Client: What is the target?

Consultant: Ribosome-binding factor A from Bacteroidota, a protein that helps the small ribosomal subunit mature. The site combines helical surfaces, strand residues and nearby loops.

Client: The target sequence, possibly just one domain, is: MESRRQQKVASLLKDSMATYFMKKHGDFLGNRVLVSILSVSVTPDMGFARFYVSFLPDKEKQAMVDALNANVRKIRADIAKDLRHALRVIPVIEFYLDDSIAHASHMEELFKKLREEGEL

The starting binder, a nanobody, is: QVQLVESGGGLAKPGGSLRLSCVATGTSGFINAMGWYRQAPGKDRELVAEIYGGGGINYADSVKGRFTISRDDAKNAVYLQMSDLKSEDTAVYYCNINKLYLISSVILAVDYWGQGTRVTVSS

The predicted pose of the binder on its target:
Amino acid sequence: MESRRQQKVASLLKDSMATYFMKKHGDFLGNRVLVSILSVSVTPDMGFARFYVSFLPDKEKQAMVDALNANVRKIRADIAKDLRHALRVIPVIEFYLDDSIAHASHMEELFKKLREEGEL
Amino acid sequence: QVQLVESGGGLAKPGGSLRLSCVATGTSGFINAMGWYRQAPGKDRELVAEIYGGGGINYADSVKGRFTISRDDAKNAVYLQMSDLKSEDTAVYYCNINKLYLISSVILAVDYWGQGTRVTVSS
């Protein structure tokens, strides 16, 4: 059961990290690998943030997560520049796999939503 | 609607130069890659050059040292400077952009293509 503060911090971190990887995924994984931030969990003391991620294309996922975790200090420093107005201290960051949305039926539903928004 | 407007094709002599331009309209958000592909009669479409938002560039081996790709993010434009043109460069050139969308926490990529502009290299 997360507090309001934990939920607000998790949402802020999720949005910042999602935007960061839309711009910078090539720095860590290669230009053709896309990273989605599915959820973020923050500990009660605000010391740690766990990022649950998925990748496209859906292969070699553990190696990709390992590459992100090998670079967490740089990633944390980069998002801290954007978040210094909202957070005094950025939690320690860890990345974990989440496979819940890799199924083809989920992709079809997401493309349907994109069409409904007039982007396609 | 995303729309790509290409210009700059035409006729050139061997050793000559052309500059292709492509401007994307109707797009807001993140363009992962912009690039040029070409298709000669009877052949498959092939990558010529692509440039990523982070600065990475990829060229086909056949054009390295002769062609230069660049992008202008403020205009959502991509350019191909073609120098030292050869008859083998004769093809229809297509602009491509790879646009990222964030839907329900998932990042999706969609490719968009221009109508094509003809480049003919002949003496």
């Amino acid at each position: 059961m997360e507090s309001r503060r934990q939920q607000k911090v998790a949402s802020l971190l999720k949005d910042s990290m999602a935007t960061y990887f839309m711009k910078k995924h090539g720095d860590f994984l290669g230009n053709r690998v896309l990273v989605s931030i599915l959820s973020v969990s923050v500990t009660p003391d605000m010391g740690f943030a766990r990022f649950y991620v998925s990748f496209l294309p859906d292969k070699e996922k553990q190696a990709m997560v390992d590459a992100l975790n090998a670079n967490v200090r740089k990633i944390r420093a980069d998002i801290a520049k954007d978040l210094r107005h909202a957070l005094r201290v950025i939690p320690v960051i860890e990345f974990y796999l989440d496979d819940s949305i890799a199924h083809a039926s989920h992709m079809e539903e997401l493309f349907k939503k994109l069409r409904e928004e007039g982007e396609l | 609607q995303v729309q790509l407007v290409e210009s700059g094709g035409g006729l050139a002599k061997p050793g000559g130069s052309l500059r292709l331009s492509c401007v994307a309209t109707g797009t807001s958000g993140f363009i992962n890659a912009m690039g040029w592909y070409r298709q000669a009669p009877g052949k498959d479409r092939e990558l010529v050059a692509e440039i990523y938002g982070g600065g990475g560039i990829n060229y086909a081996d056949s054009v390295k040292g002769r062609f230069t790709i660049s992008r202008d993010d403020a205009k959502n434009a991509v350019y191909l400077q073609m120098s030292d043109l050869k008859s083998e460069d004769t093809a229809v050139y297509y602009c491509n952009i790879n646009k990222l969308y964030l839907i329900s926490s998932v990042i999706l990529a969609v490719d968009y293509w221009g109508q094509g502009t003809r480049v003919t290299v002949s003496s």

How do they meet?

Consultant: Mainly through the binder's CDR3, which touches the target's L34 and S36 on a strand and M22, L110 and L114 on helices. CDR1 lies against target M22 and K23, and CDR2 against target N31 and R32. Numbering runs sequentially along each chain. All structures and outcomes here are computed, not measured. Each design is compared with the parent sequence, the best up to that point.

Client: Do L102A and I107W, both in CDR3, weaken or strengthen predicted binding?

Consultant: They weaken it greatly, and no reliable pose emerges. Binder L102 has no stable contact, but I107 rests on target M22 and L34 and hydrogen-bonds through its backbone to target S36. Tryptophan may be too bulky there, though the two mutations can't be separated.

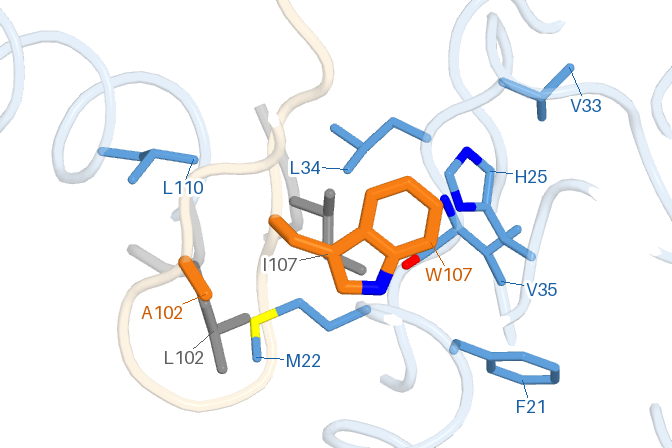
L102A and I107W near target M22, L34 and V35, with old side chains gray, new ones orange and target residues blue. Throughout, dashed lines are the polar contacts of just the one model drawn; the text follows the consensus of the predictions, so the two can differ.

Client: Is the interaction likely to be reinforced by S104F in CDR3?

Consultant: No, likely badly undermined. The serine hydrogen-bonds to target K113, which a phenyl ring cannot do. With no dependable pose for the mutant, that explanation remains tentative.

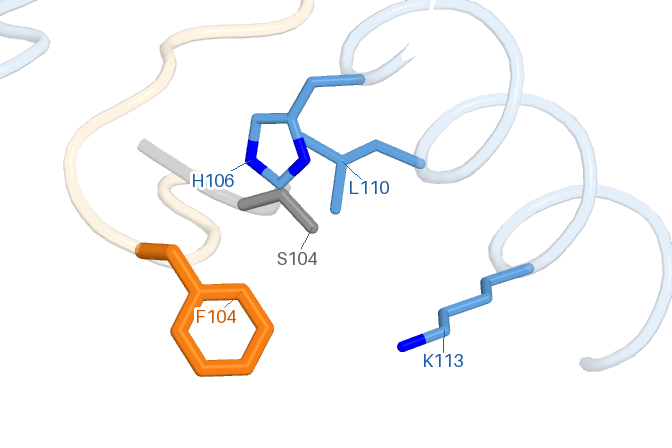
S104F with target H106, L110 and K113.

Client: Do N98R and S105N, also in CDR3, undermine what the parent sequence does well?

Consultant: Yes, severely, by prediction, leaving no trustworthy pose. Binder N98 grazes target R32, and S105 hydrogen-bonds to target K14. An arginine beside R32 could be repelled, but either mutation might be responsible.

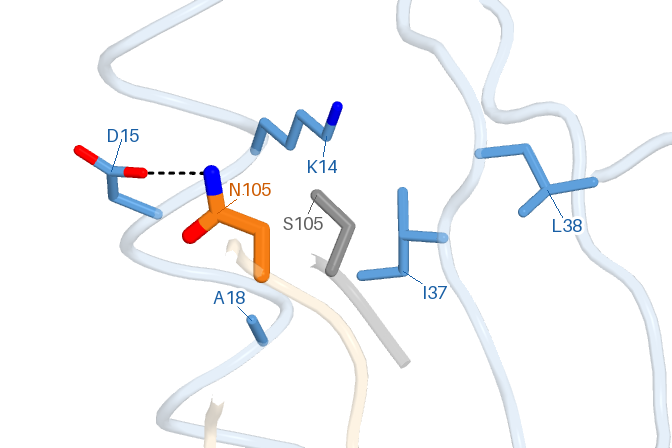
S105N with target K14, A18, I37 and L38.

Client: Is predicted binding better after F30Y in CDR1, or not?

Consultant: Better, yes, and F30Y joins the parent sequence. Both rings lie against target M22 and K23, so the contacts don't explain the gain. The added hydroxyl may simply suit a partly exposed spot beside a lysine.

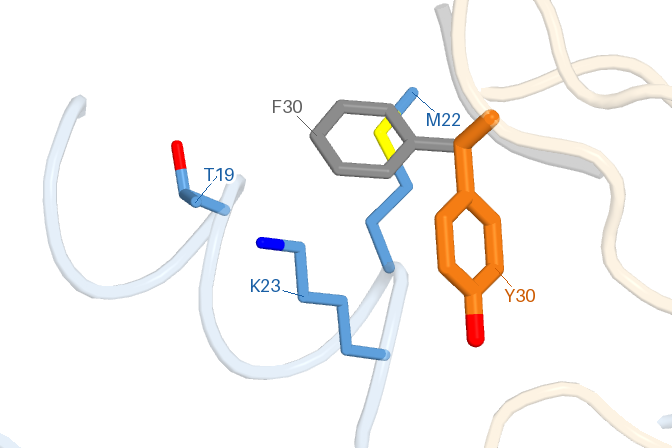
F30Y with target T19, M22 and K23.

Client: Which direction does affinity move with N32P in CDR1 and Y52R in CDR2?

Consultant: Steeply downward in the prediction, with no credible pose. Binder N32 hydrogen-bonds to target H25, while Y52 touches target N31 and hydrogen-bonds to target R32. Proline removes the amide and arginine brings a positive charge toward R32, so both are suspects.

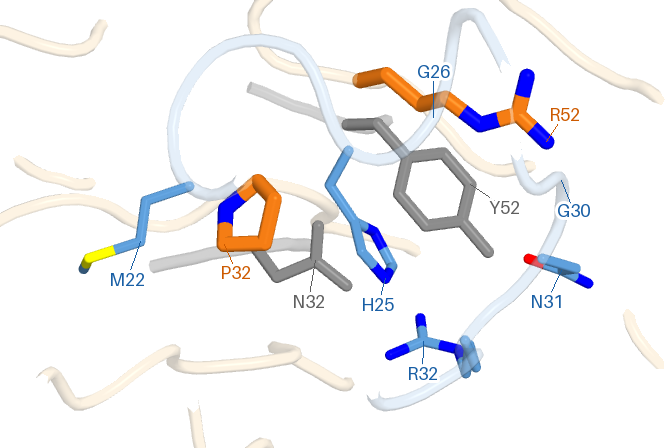
N32P and Y52R with target H25, N31 and R32.

Client: Would N98W alone be expected to raise or lower binding?

Consultant: Lower it, most likely by a lot. The asparagine rests against target R32, whereas tryptophan spreads over target H25, R32 and L34. Some neighbors gain contacts, but binder Y30 leaves target M22, and binder N32 and S104 lose their hydrogen bonds. I infer that the large ring displaces useful interactions.

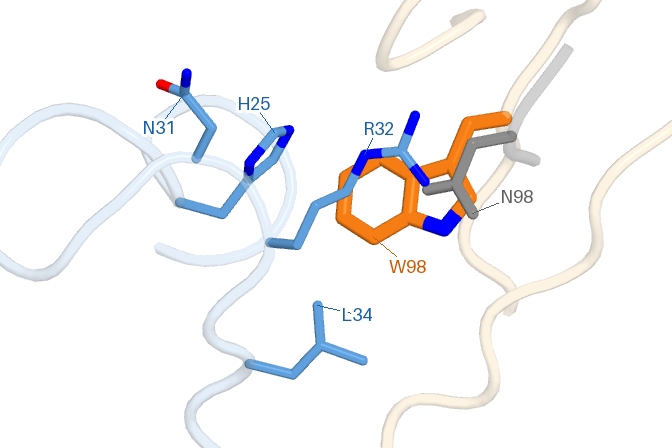
N98W with target H25, R32 and L34.

Client: Do N98Q and S105G together weaken or strengthen the modelled binding?

Consultant: They strengthen it, and both are carried forward. Binder Q98 only brushes target R32. Position 105 trades its hydrogen bond to target K14 for a backbone-to-backbone bond with target I37. Binder L102 settles onto target A18 and T19, and the S104 backbone bonds to K14, while contacts with target K113 and one with target L110 go. Glycine plausibly lets the loop approach the strand, although credit belongs to the pair.

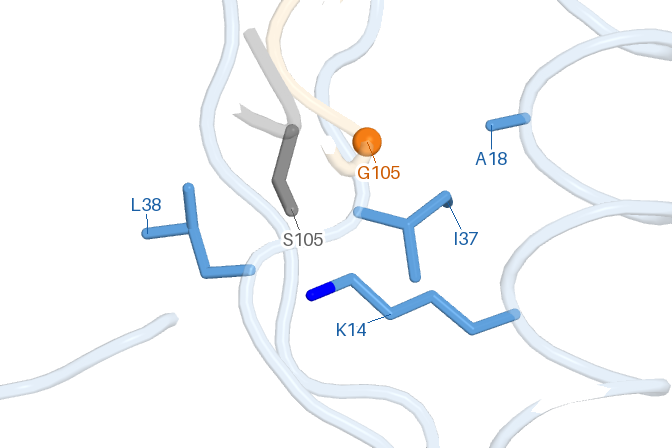
S105G with target K14, A18, I37 and L38.

Client: Is G54N in CDR2 likely to reinforce the interaction?

Consultant: No, it is likely left about as is, so the parent sequence stands. Glycine has no steady contact, while asparagine hydrogen-bonds to target N31. Binder N32 also bonds to that residue's backbone, and binder D111 forms a salt bridge with target R32, but binder Y52 loses its bond to R32. These exposed polar exchanges seem to yield little overall.

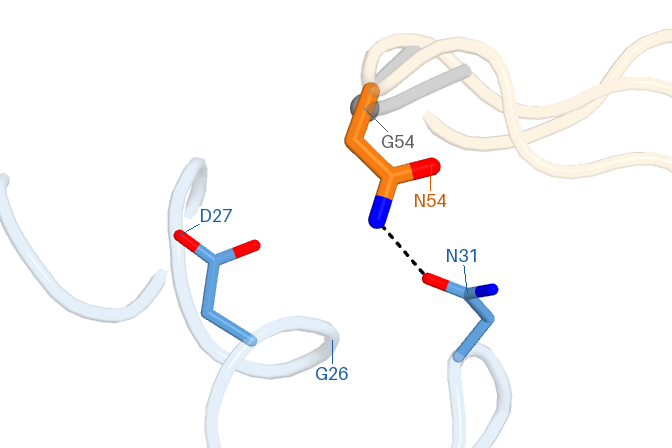
G54N with target G26, D27 and N31.

Client: Does G105R undermine what the parent sequence already achieves?

Consultant: Yes, it is predicted to undermine it heavily. Arginine lies against target L38 and bonds to its backbone, but the bond to target I37 disappears. So do binder L102's contacts with target A18 and T19 and binder S104's bond to target K14. The side chain probably pushes the loop out of place.

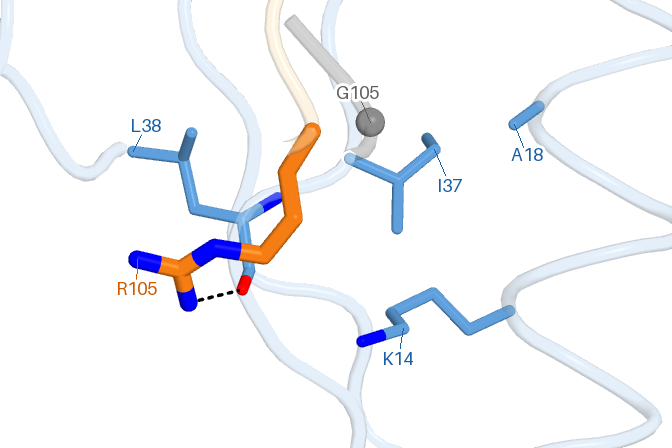
G105R with target K14, A18, I37 and L38.

Client: Is binding better after N32L with G105N, or not?

Consultant: It is predicted to be far worse, without a reliable pose. Leucine cannot keep binder N32's hydrogen bond to target H25, and asparagine adds bulk where glycine meets target I37. Either could do harm.

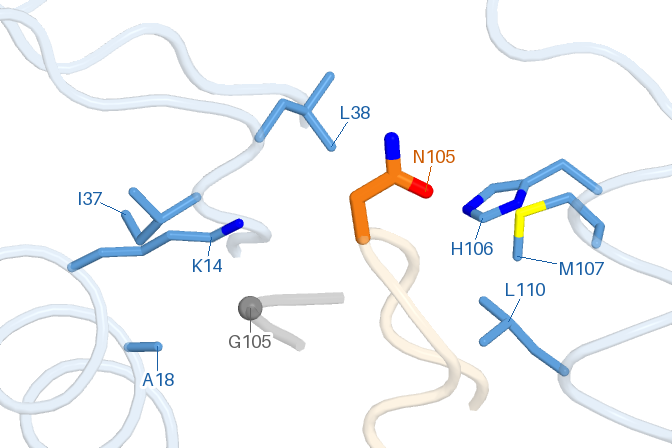
G105N, laid onto the earlier design's pose, with target K14, I37 and L38.

Client: Which way does affinity move with Y101K and L102W in CDR3?

Consultant: Sharply downward, by prediction, and the pose becomes uncertain. Binder Y101 covers target L114 and E119 and bonds to the E119 backbone, while L102 fits against target A18 and T19. Lysine gives up the aromatic surface and tryptophan may crowd the helix, but their effects are entangled.

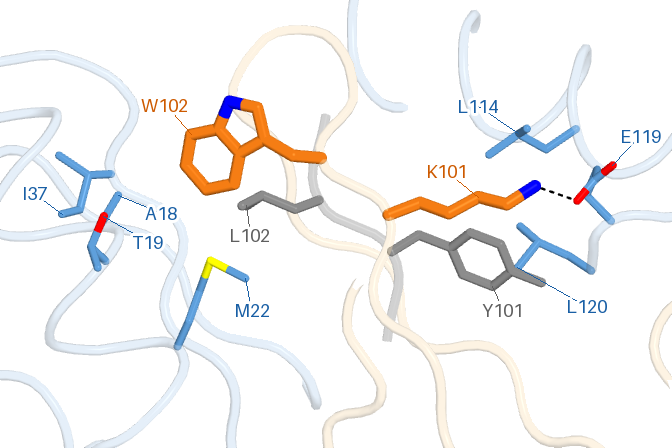
Y101K and L102W with target A18, T19, L114 and E119.

Client: Would S104K be expected to raise or lower binding?

Consultant: Neither; it would likely leave binding about unchanged, and the serine stays. Both residues bond to target K14 through their backbone, so the side chain appears to contribute little now. Phenylalanine fared badly here in an earlier parent sequence, so this tolerance may cover only polar residues.

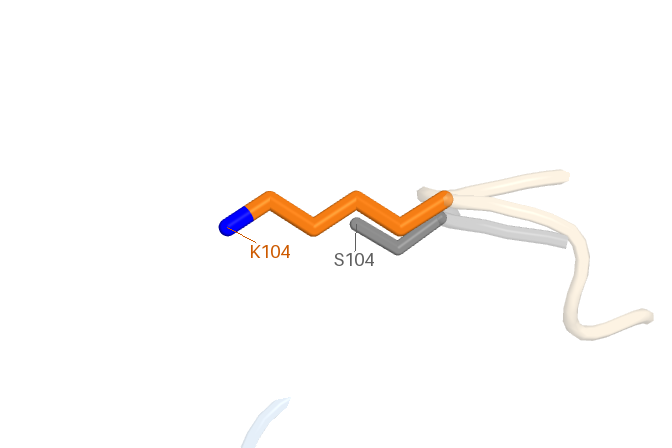
S104K, with no target residue close enough to be drawn.

Client: Do I107Q and A109F in CDR3 weaken or strengthen binding?

Consultant: They are predicted to weaken it considerably. Glutamine keeps the backbone bond to target S36 and adds a bond to the backbone of target V35, but leaves target M22. Where alanine skims target L34, phenylalanine reaches target H25, R32 and L34. Meanwhile, binder Y30 loses target M22 and K23, and binder L100 loses L34. Together they seem to disrupt the hydrophobic core of the interface.

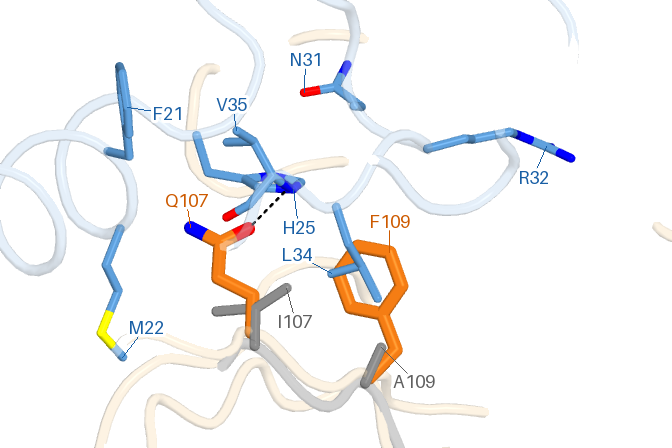
I107Q and A109F with target M22, H25, R32, L34 and V35.

Client: Is the interaction likely to be reinforced by L102Y alone?

Consultant: No, likely much undermined. Leucine touches both target A18 and T19, whereas tyrosine keeps only A18, and binder V106 picks up target H106. A long, rigid ring may fit this helix poorly, though such small contact changes hardly explain so large a drop.

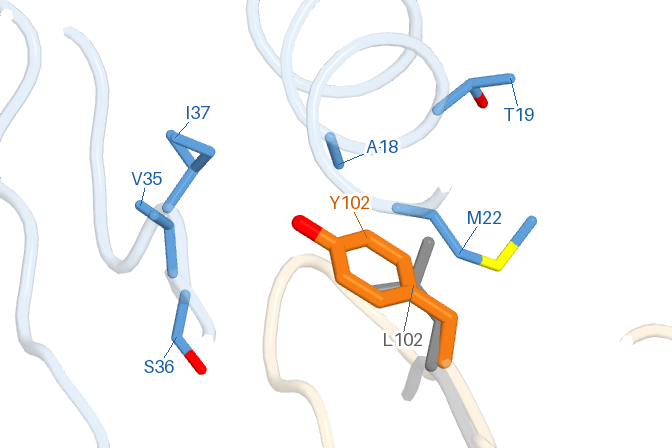
L102Y with target A18, T19 and M22.

Client: Do L100Y and Y101D in CDR3 undermine the parent sequence's hold on the target?

Consultant: Yes, drastically in the prediction, with no convincing pose. Binder L100 nestles against target M22 and L34, where tyrosine may be too large. Aspartate strips away the ring on target L114 and puts negative charge near target E119. Neither is isolated here.

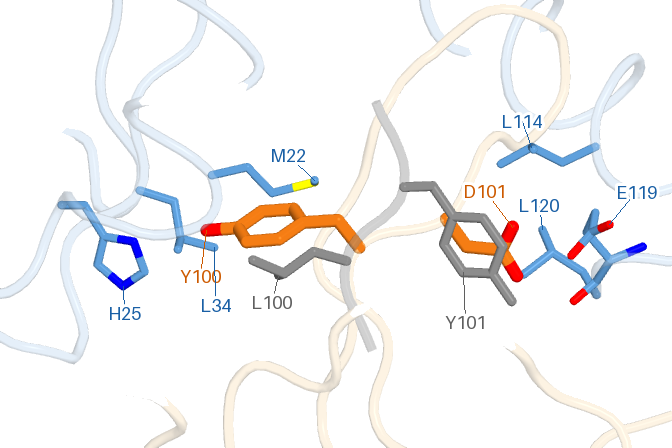
L100Y and Y101D, laid onto the earlier design's pose, with target M22, L34, L114 and E119.

Client: Is predicted binding better after G105N by itself, or not?

Consultant: No, it's worse, though less so than with arginine. Asparagine bonds to target K14 and the backbone of target L38, and contacts with target K113 and L110 return. Yet the bond to target I37 goes, as do binder L102's helix contacts and binder S104's bond to K14. Arginine causes the same losses, suggesting that this loop arrangement needs glycine.

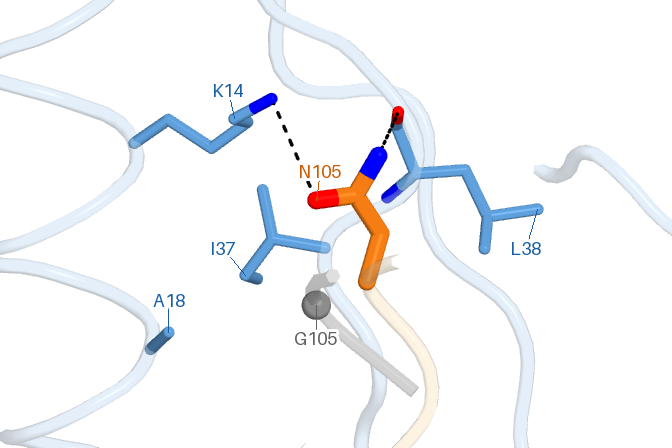
G105N with target K14, A18, I37 and L38.

Client: Which direction does affinity move with Y52F in CDR2 and V106R in CDR3?

Consultant: Upward, by prediction, and both are kept. Binder F52 still lies on target N31 and R32, without tyrosine's hydrogen bond. Valine touches target M107, whereas arginine stretches along target L38, H106 and L110 and hydrogen-bonds to H106. Binder N32 also gains a bond to the backbone of target N31. Arginine's reach may outweigh its closeness to the positive target K14, but neither mutation appears alone.

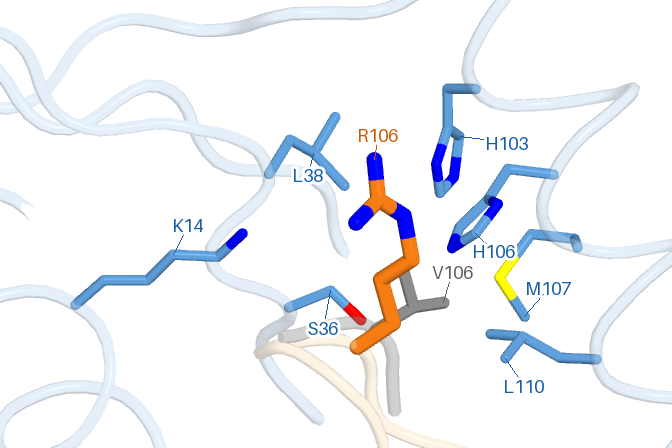
V106R with target K14, L38, H106 and L110.

Client: Which design is best overall?

Consultant: The one carrying F30Y, Y52F, N98Q, S105G and V106R. It is predicted to bind far better than the start, with a confidently modelled interface.

Its sequence is: QVQLVESGGGLAKPGGSLRLSCVATGTSGYINAMGWYRQAPGKDRELVAEIFGGGGINYADSVKGRFTISRDDAKNAVYLQMSDLKSEDTAVYYCNIQKLYLISGRILAVDYWGQGTRVTVSS

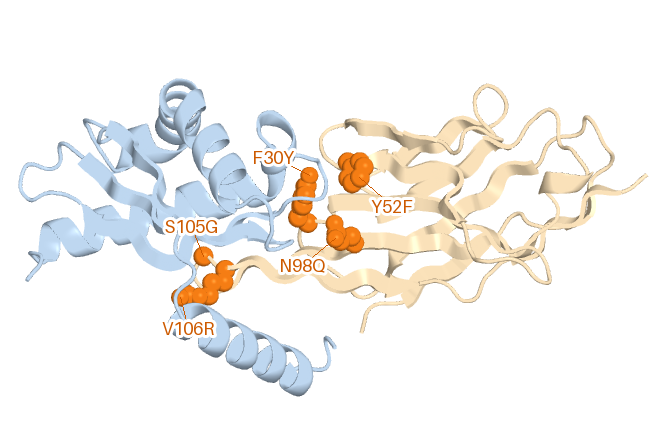
The final complex, target pale blue and binder pale orange, with side chains that differ from the start as orange spheres.

Client: What does this target want from a binder?

Consultant: The predictions favor a CDR3 with snug aliphatic side chains: L100 and I107 on target M22 and L34, L102 on target A18 and T19, and I103 and L108 on the helix bearing target L114, with binder Y101 adding a ring there. They favor backbone bonds from binder 105 and 107 to target I37 and S36, with glycine at 105.

Around that core, they favor binder Y30 on target M22 and K23, binder N32 bonding to target H25, and binder E50 and a ring at 52 meeting target R32. Binder Q98, F52 and R106 each have support only as part of a pair.

They disfavor tryptophan at binder 98, tyrosine at 102, phenylalanine at 104, and arginine or asparagine at 105. Above all, avoid adding contacts that cost the loop its existing fit.